Side-chain changes in a minibinder against a Bacteroidales protein

The target was a cyclic nucleotide-binding domain-containing protein from Bacteroidales.

Target sequence: MNPDLLFFCTMCREKSQDEIARLKCTIDHTIKHYKKGEYIAYQGDVISQLYMLSKGKVKTEIVSDSGLTLSVEEISAPYPLAAAFIFAENNRFPVDVIALDDSEILFITKDSVEKQMAKCPGFLRGFMAFNADRVQFLSERLKIFSQKGIKAKIAYYILQHDKNGSFELGKSIASLAEYFGVERPSLSRAISEMAASGIIEFEGGKGKILNYNEIKELLG

Starting minibinder sequence: MSPQERLIEFLLIQEQKGLLDSLKAFSKRKDFDYKEFKKFIDKHFSKPVKKLFKEFLEFIKKRKKQ

Computed backbone of the complex, before any changes:
Amino acid sequence: MNPDLLFFCTMCREKSQDEIARLKCTIDHTIKHYKKGEYIAYQGDVISQLYMLSKGKVKTEIVSDSGLTLSVEEISAPYPLAAAFIFAENNRFPVDVIALDDSEILFITKDSVEKQMAKCPGFLRGFMAFNADRVQFLSERLKIFSQKGIKAKIAYYILQHDKNGSFELGKSIASLAEYFGVERPSLSRAISEMAASGIIEFEGGKGKILNYNEIKELLG
Amino acid sequence: MSPQERLIEFLLIQEQKGLLDSLKAFSKRKDFDYKEFKKFIDKHFSKPVKKLFKEFLEFIKKRKKQ
Repeated sequence: MNPDLLFFCTMCREKSQDEIARLKCTIDHTIKHYKKGEYIAYQGDVISQLYMLSKGKVKTEIVSDSGLTLSVEEISAPYPLAAAFIFAENNRFPVDVIALDDSEILFITKDSVEKQMAKCPGFLRGFMAFNADRVQFLSERLKIFSQKGIKAKIAYYILQHDKNGSFELGKSIASLAEYFGVERPSLSRAISEMAASGIIEFEGGKGKILNYNEIKELLG
Repeated sequence: MSPQERLIEFLLIQEQKGLLDSLKAFSKRKDFDYKEFKKFIDKHFSKPVKKLFKEFLEFIKKRKKQ
């Protein structure tokens, strides 16, 4: 196995604490601890280091020009925050990063990352794979947000998780509501209405598609 | 567009830009492995990733002409 994939990409995708321990032993870093509620980064902060979330959980938010705060996502360790931006021309945080639990950030300088690339030829592949997965995740989320109405979002999501007519949400209703950018009661009600209409069966986070034509018509 | 939809679109654009900038920087290195990069692109055949690949190829062509 390529060590670069273990250090950077594999740890993020597999969320392995063993690989975090290896990272601490093999690459120069500094550590900072954050208490629940502390800001780790503010929107617009310059990104000169890789922020590796090694313990805990954070949320990301954006404050609009009008002062409205919009929640973006919750991220659990291990996770390389700001990975796409450390080498970018515009290397600034696009969001606030706030600790949701007591958290630990490993700070790895751009120079240390570059030195690791020189030692480990597969590092570029790991970096690319992680950031390509981020691009695809954001693209899929944009498709969800572009669906007009909660039932359309549900239909799109269910089709993406369809296994021969059966599906699992893979998220709690609360987490799915956050992912869709809707209120939990509204999501729960929409799911119940789709089940009552005979479009799906649904219980315990799992279900069946009973009428594919109606699902596809919800997408428009 | 909803405010959340605009936010996600903004973040997608930033992520794509950062990845492209990184590719451009790495492509200048003597140890850059184009074959490994191509394998990565072939694995990730989504529209946003294919767009980055096309832009990267245009950057490579311009640099060779200079």

All structures and binding effects described here were computed, and none has been checked by experiment.

The first candidate carried Q16E+L19F in the binder's first helix, where Gln16 lay against target Val135 and Leu19 against target Met128 and Asn131. The pair was predicted to boost binding and became the parent, the design on which further mutations were made. Glu16 kept the Val135 contact, while Phe19 added target Ala132 to its neighbors. The ring may have covered this stretch of target helix more fully, although the two mutations shared the result.

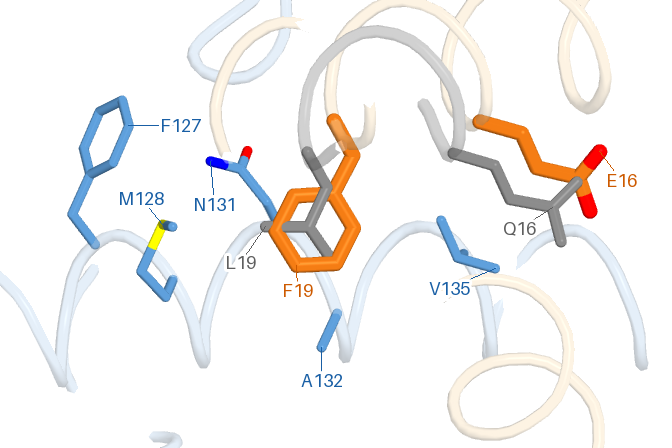
Q16E+L19F near target Met128, Asn131, Ala132 and Val135, with old side chains in gray, new ones in orange and target residues in blue. Each close-up shows one of several predicted models, with close polar atoms joined by dashes; the text counts only contacts that most of the models share.

F10L+L12I altered the same helix. Binder Phe10 rested on target Ile62, and Leu12 on target Val135, Leu138 and Ser139. This candidate scored far below the parent. Leu10 found no lasting partner, and Ile12 shifted to target Leu138 and Leu142. Both replacements were still hydrophobic, so the loss probably reflected reach and shape.

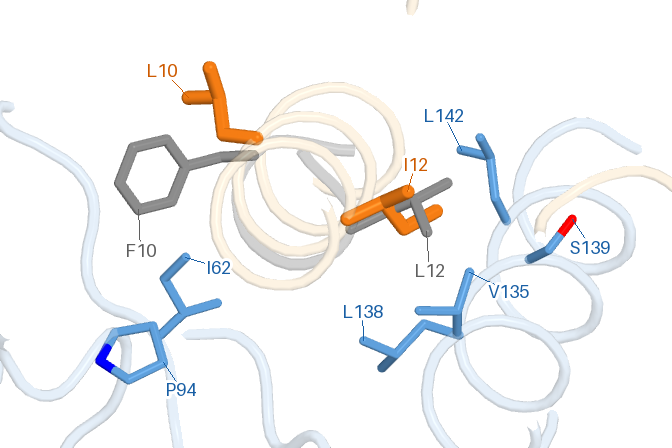
F10L+L12I with target Ile62, Val135, Leu138, Ser139 and Leu142.

In the binder's third helix, V49P replaced a valine that met target Ala132, Val135 and Gln136. The calculation strongly disfavored it and gave no reliable placement for the binder. Proline lacks a backbone amide hydrogen and restricts backbone geometry, so it may have distorted the helix as well as removing the valine's packing.

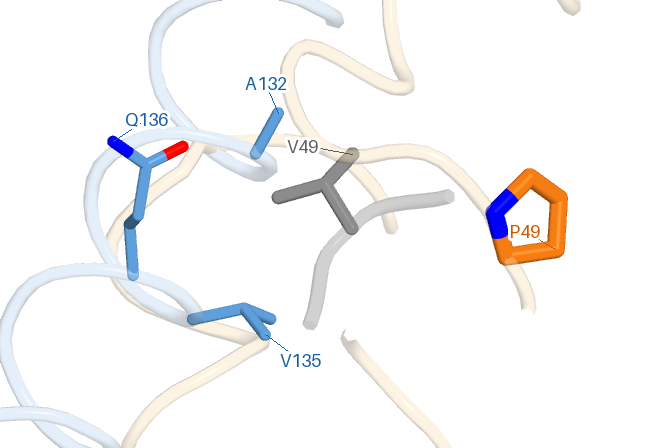
V49P overlaid on the parent's pose, beside target Ala132, Val135 and Gln136.

L11E+P48D introduced acids at binder Leu11, which touched target Val72 and Pro94, and at Pro48, which touched target Ser139. Predicted affinity was lower. Glu11 formed a salt bridge with target Arg134 and touched Leu138, but also sat near the target's negatively charged Glu73. Asp48 hydrogen-bonded to Ser139. The new polar bonds apparently did not repay the lost hydrophobic packing and possible repulsion.

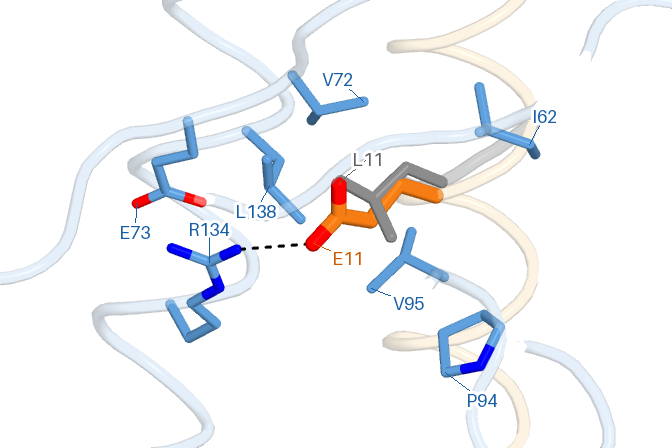
L11E among target Val72, Glu73, Pro94, Arg134 and Leu138.

Next came E16L+D31E. Binder Glu16 lay on target Val135, while Asp31, in a loop, only grazed target Met117 and Ala118. The pair was expected to reduce affinity sharply. Leu16 hardly reached Val135, Glu31 had no stable contact, and binder Phe19 lost target Ala132. Offering the valine a hydrophobic partner had produced no closer packing, though either mutation could have caused the decline.

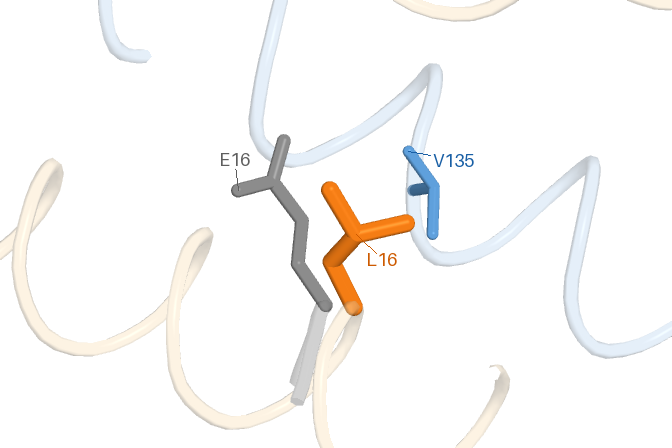
E16L beside target Val135.

R29M changed an arginine in that binder loop which only brushed target Glu114, Met117 and Ala118. It scored above the parent and was carried forward. Met29 settled against Met117, and nearby binder Phe32 gained contact with target Leu124. A flexible, uncharged side chain probably suited this largely nonpolar patch better than arginine did.

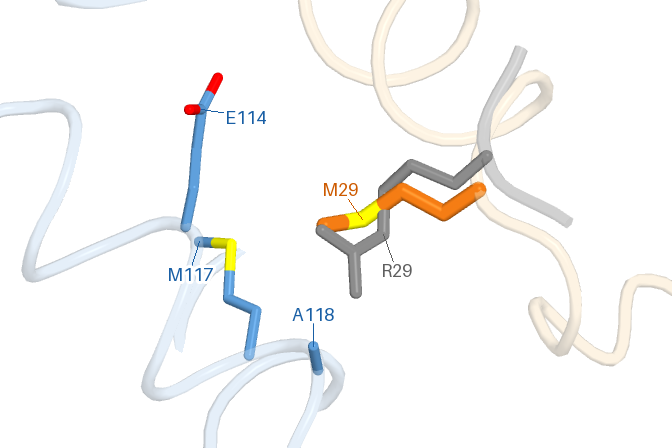
R29M with target Glu114, Met117 and Ala118.

A25K+V49P combined a change at binder Ala25, which had no persistent target contact, with replacement of the valine on target Ala132, Val135 and Gln136. Predicted affinity was much lower, and the binder's position was uncertain. Since proline alone had done the same, little could be learned about Lys25.

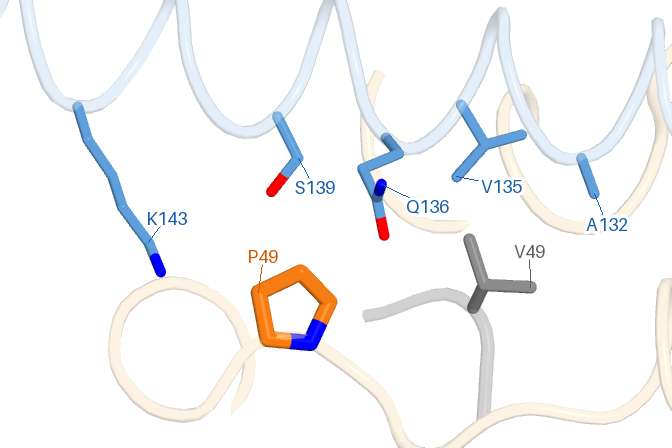
V49P superimposed on the parent's pose, near target Ala132, Val135, Gln136 and Ser139.

With E16I, the binder glutamate beside target Val135 was changed on its own. The mutation was predicted to diminish binding greatly. Ile16 still touched Val135, but binder Lys17 lost its salt bridge to target Glu89, and binder Ser22 and Phe26 lost target Met128. Despite some new contacts elsewhere, the first helix seemed to sit less well, perhaps because a side chain branched close to the backbone fitted poorly here.

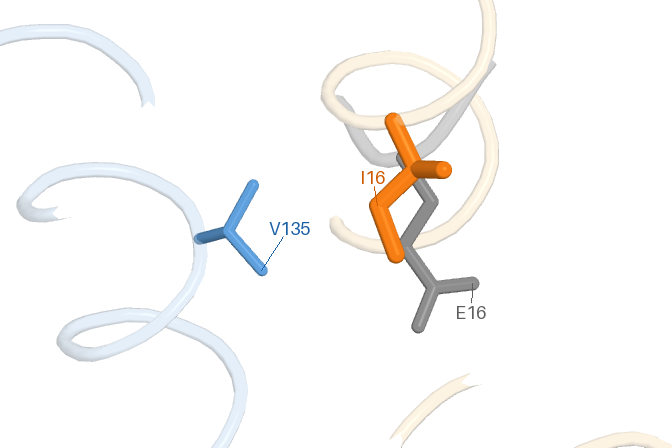
E16I next to target Val135.

L23Q+V49P replaced binder Leu23, which rested on target Met128, together with the valine against target Ala132, Val135 and Gln136. The candidate fell far below the parent in the calculation, with no dependable bound arrangement. Glutamine might be a poor partner for methionine, but the proline was enough to account for the result.

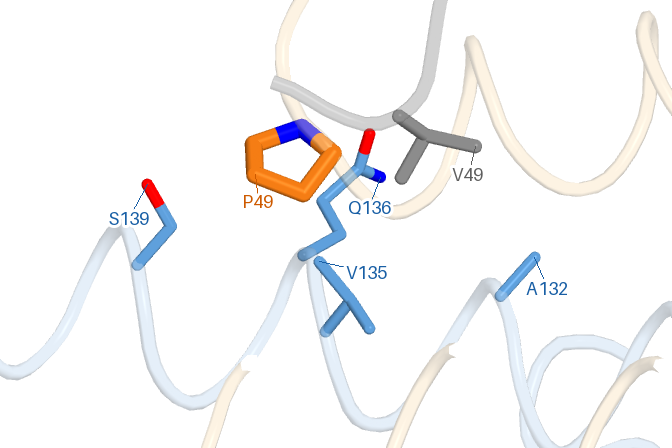
V49P placed on the parent's pose, with target Ala132, Val135, Gln136 and Ser139.

E16H put a ring in place of the binder glutamate that contacted target Val135. It was heavily disfavored by the calculation. His16 made only glancing contact with the valine. Leucine, isoleucine and histidine had now all fared poorly here, suggesting a preference for glutamate's flexible shape or its charge, although no charged partner was evident.

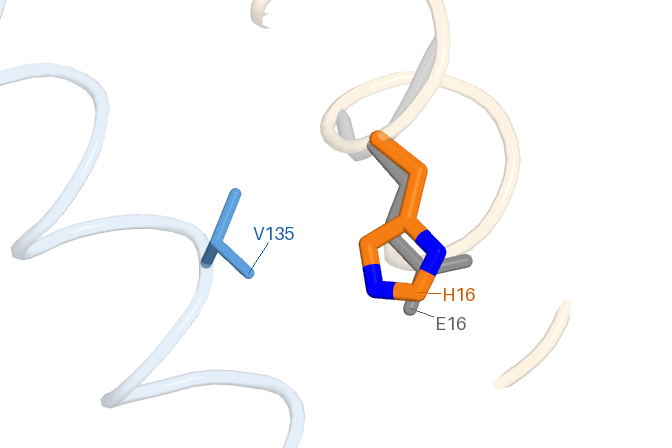
E16H alongside target Val135.

K50R exchanged one positive residue for another in the binder's third helix, where Lys50 made no steady contact with the target. Predicted affinity was lower. Arg50 also stayed clear of the target. Some distant contacts shifted, including the loss of target Met128 by binder Ser22 and Phe26, but nothing at the mutated site explained the result.

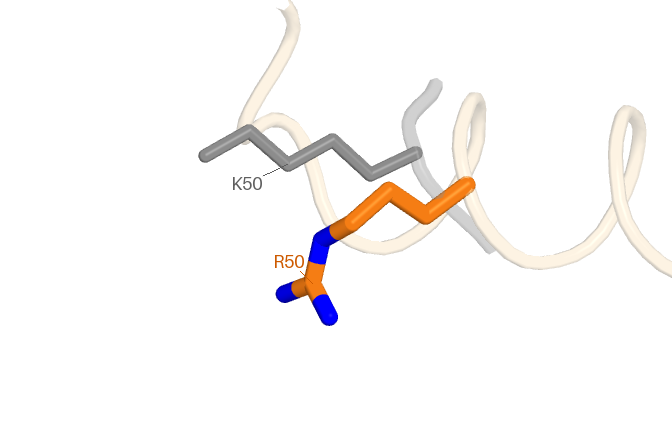
K50R, with no target residue near enough to be drawn.

P3R+V49P removed a proline near the binder's N terminus, where it had no regular target partner, and introduced one at the valine touching target Ala132, Val135 and Gln136. The combination was expected to reduce affinity substantially. Arg3 reached target Leu70, but Pro49 held none of the valine's contacts. Any benefit from the arginine was probably outweighed.

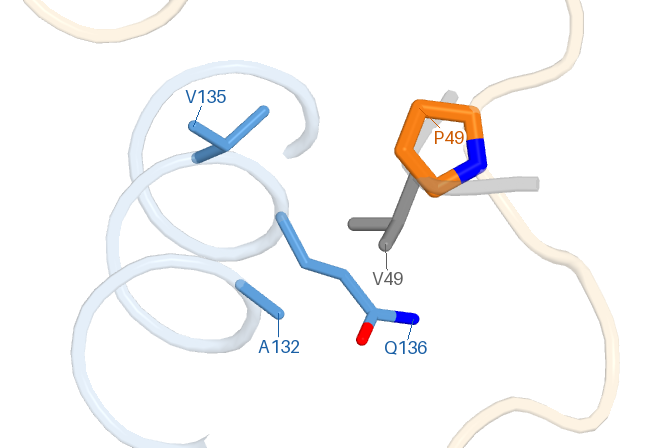
V49P with target Ala132, Val135 and Gln136.

F19L restored the starting residue at binder position 19, where phenylalanine lay across target Met128, Asn131, Ala132 and Val135. The reversion scored below the parent. Leu19 retained the other partners but lost Met128. This isolated comparison favored phenylalanine over leucine, plausibly through its longer reach, and suggested that L19F had contributed to the earlier gain.

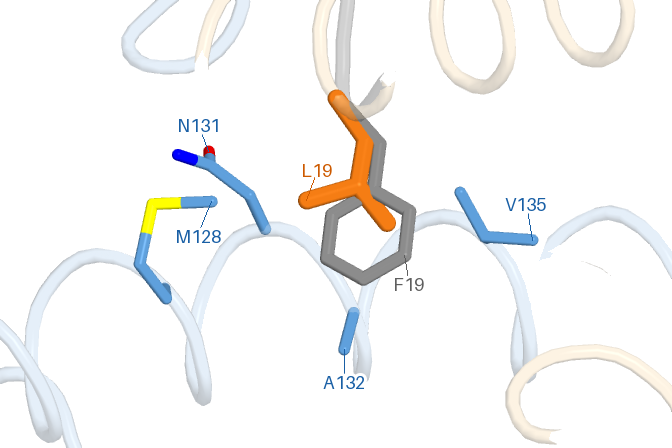
F19L against target Met128, Asn131, Ala132 and Val135.

In I8E+V49P, the binder residues replaced were Ile8, against target Arg141, Leu142 and Phe145, and Val49, against target Ala132, Val135 and Gln136. The pair was predicted to diminish binding. Glu8 kept the isoleucine's neighbors and added a salt bridge to Arg141, while Pro49 retained only Val135. The decline was milder than in the other Pro49 candidates, so the salt bridge may have compensated in part, but I8E was never examined alone.

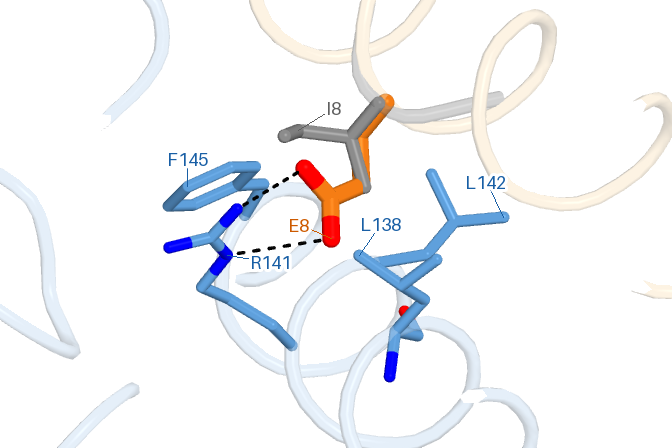
I8E with target Leu138, Arg141, Leu142 and Phe145.

F19A+F45Y changed two aromatic binder residues. Phe19 covered target Met128, Asn131, Ala132 and Val135, and Phe45, in the loop before the third helix, touched target Met11, Ala132, Asp133 and Gln136. The calculation favored this candidate, which became the parent. Tyr45 kept all those ring contacts except Met11 and added hydrogen bonds to target Asp133 and the backbone of Ala129. Ala19 scarcely touched the target. The hydroxyl offered a plausible explanation, but the mutations were not separated, so alanine could have been either helpful or a tolerated cost. A large residue at position 19 was evidently not essential in this combination.

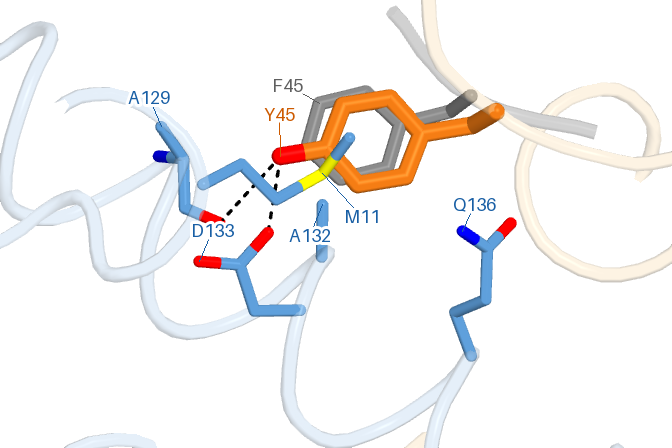
F45Y with target Met11, Ala129, Ala132, Asp133 and Gln136.

E5D+L23M made two conservative changes in the binder's first helix, where Glu5 touched target Phe145 and Ser146, and Leu23 touched target Met128. Predicted affinity dropped steeply. The shorter Asp5 reached only Phe145. Met23 stayed on Met128, but binder Ser22 and Phe26 lost it. Reduced reach, aspartate's weaker tendency to form helices or altered packing around Met128 could each have contributed.

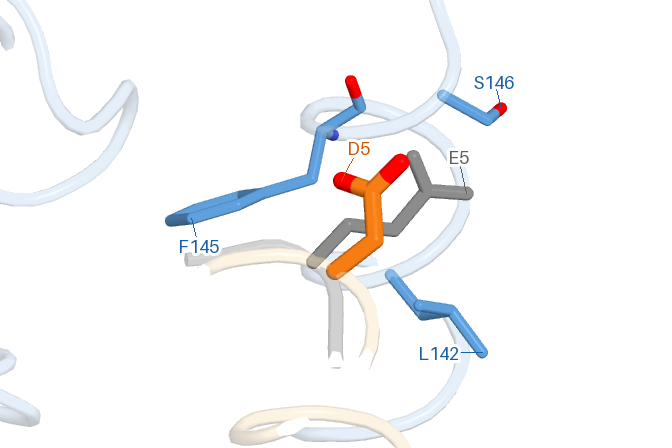
E5D near target Leu142, Phe145 and Ser146.

F26V+Y45E replaced binder Phe26, which spanned target Phe87, Glu114, Met117, Leu124 and Met128, and binder Tyr45, which packed and hydrogen-bonded around target Ala129, Ala132, Asp133 and Gln136. The candidate scored far below the parent. Val26 reached only Met117 and Leu124, and Glu45 had no lasting contact. Valine was probably too small for the hydrophobic patch, while glutamate could not donate the tyrosine's hydrogen bonds and may have been repelled by Asp133.

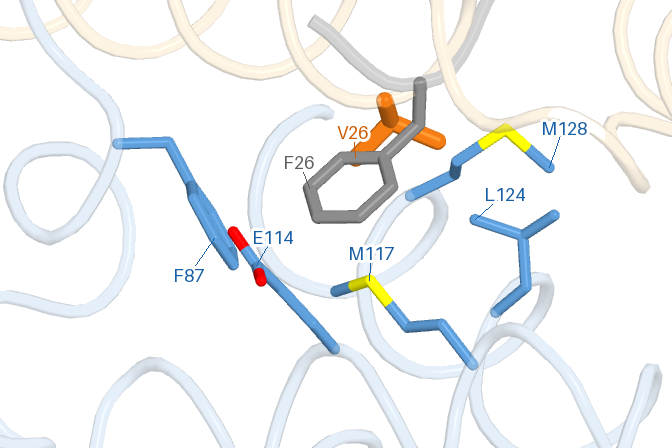
F26V among target Phe87, Glu114, Met117, Leu124 and Met128.

The best design overall was therefore the F19A+F45Y candidate, which differed from the start by Q16E+L19A+R29M+F45Y. Its predicted affinity was much higher than the starting design's, and its interface was modeled with confidence.

Final minibinder sequence: MSPQERLIEFLLIQEEKGALDSLKAFSKMKDFDYKEFKKFIDKHYSKPVKKLFKEFLEFIKKRKKQ

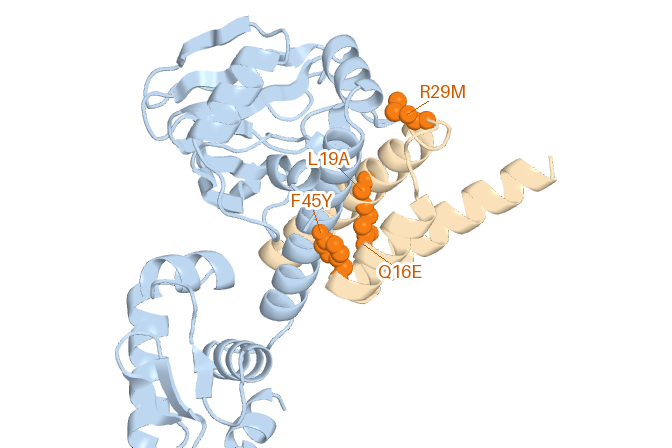
The final complex, with the target in pale blue, the binder in pale orange and side chains that differ from the start as orange spheres.

Taken together, the predictions favored a long first helix with well-fitted hydrophobic side chains. Binder Phe10 met target Ile62, Leu11 met target Val72 and Pro94, and Leu12 met target Val135 and Leu138. Farther along, binder Leu23, the large ring of Phe26 and the uncharged Met29 covered the target patch around Met117, Leu124 and Met128. Beyond the second helix, the calculations favored valine at binder position 49, against target Ala132 and Val135, and a design with tyrosine at 45, able both to pack and to donate a hydrogen bond toward target Asp133. Glutamate was the preferred residue at binder position 16, while position 19 accepted phenylalanine or, alongside Tyr45, alanine.

The clearest things to avoid, according to the predictions, were proline at binder position 49 and isoleucine or histidine at 16, with a smaller penalty for arginine at 50. Smaller side chains at 5, 10 and 26 and acids at 11 and 45 were also disfavored, although that evidence came only from paired mutations. Of the individual changes, methionine at 29 had the most direct computed support.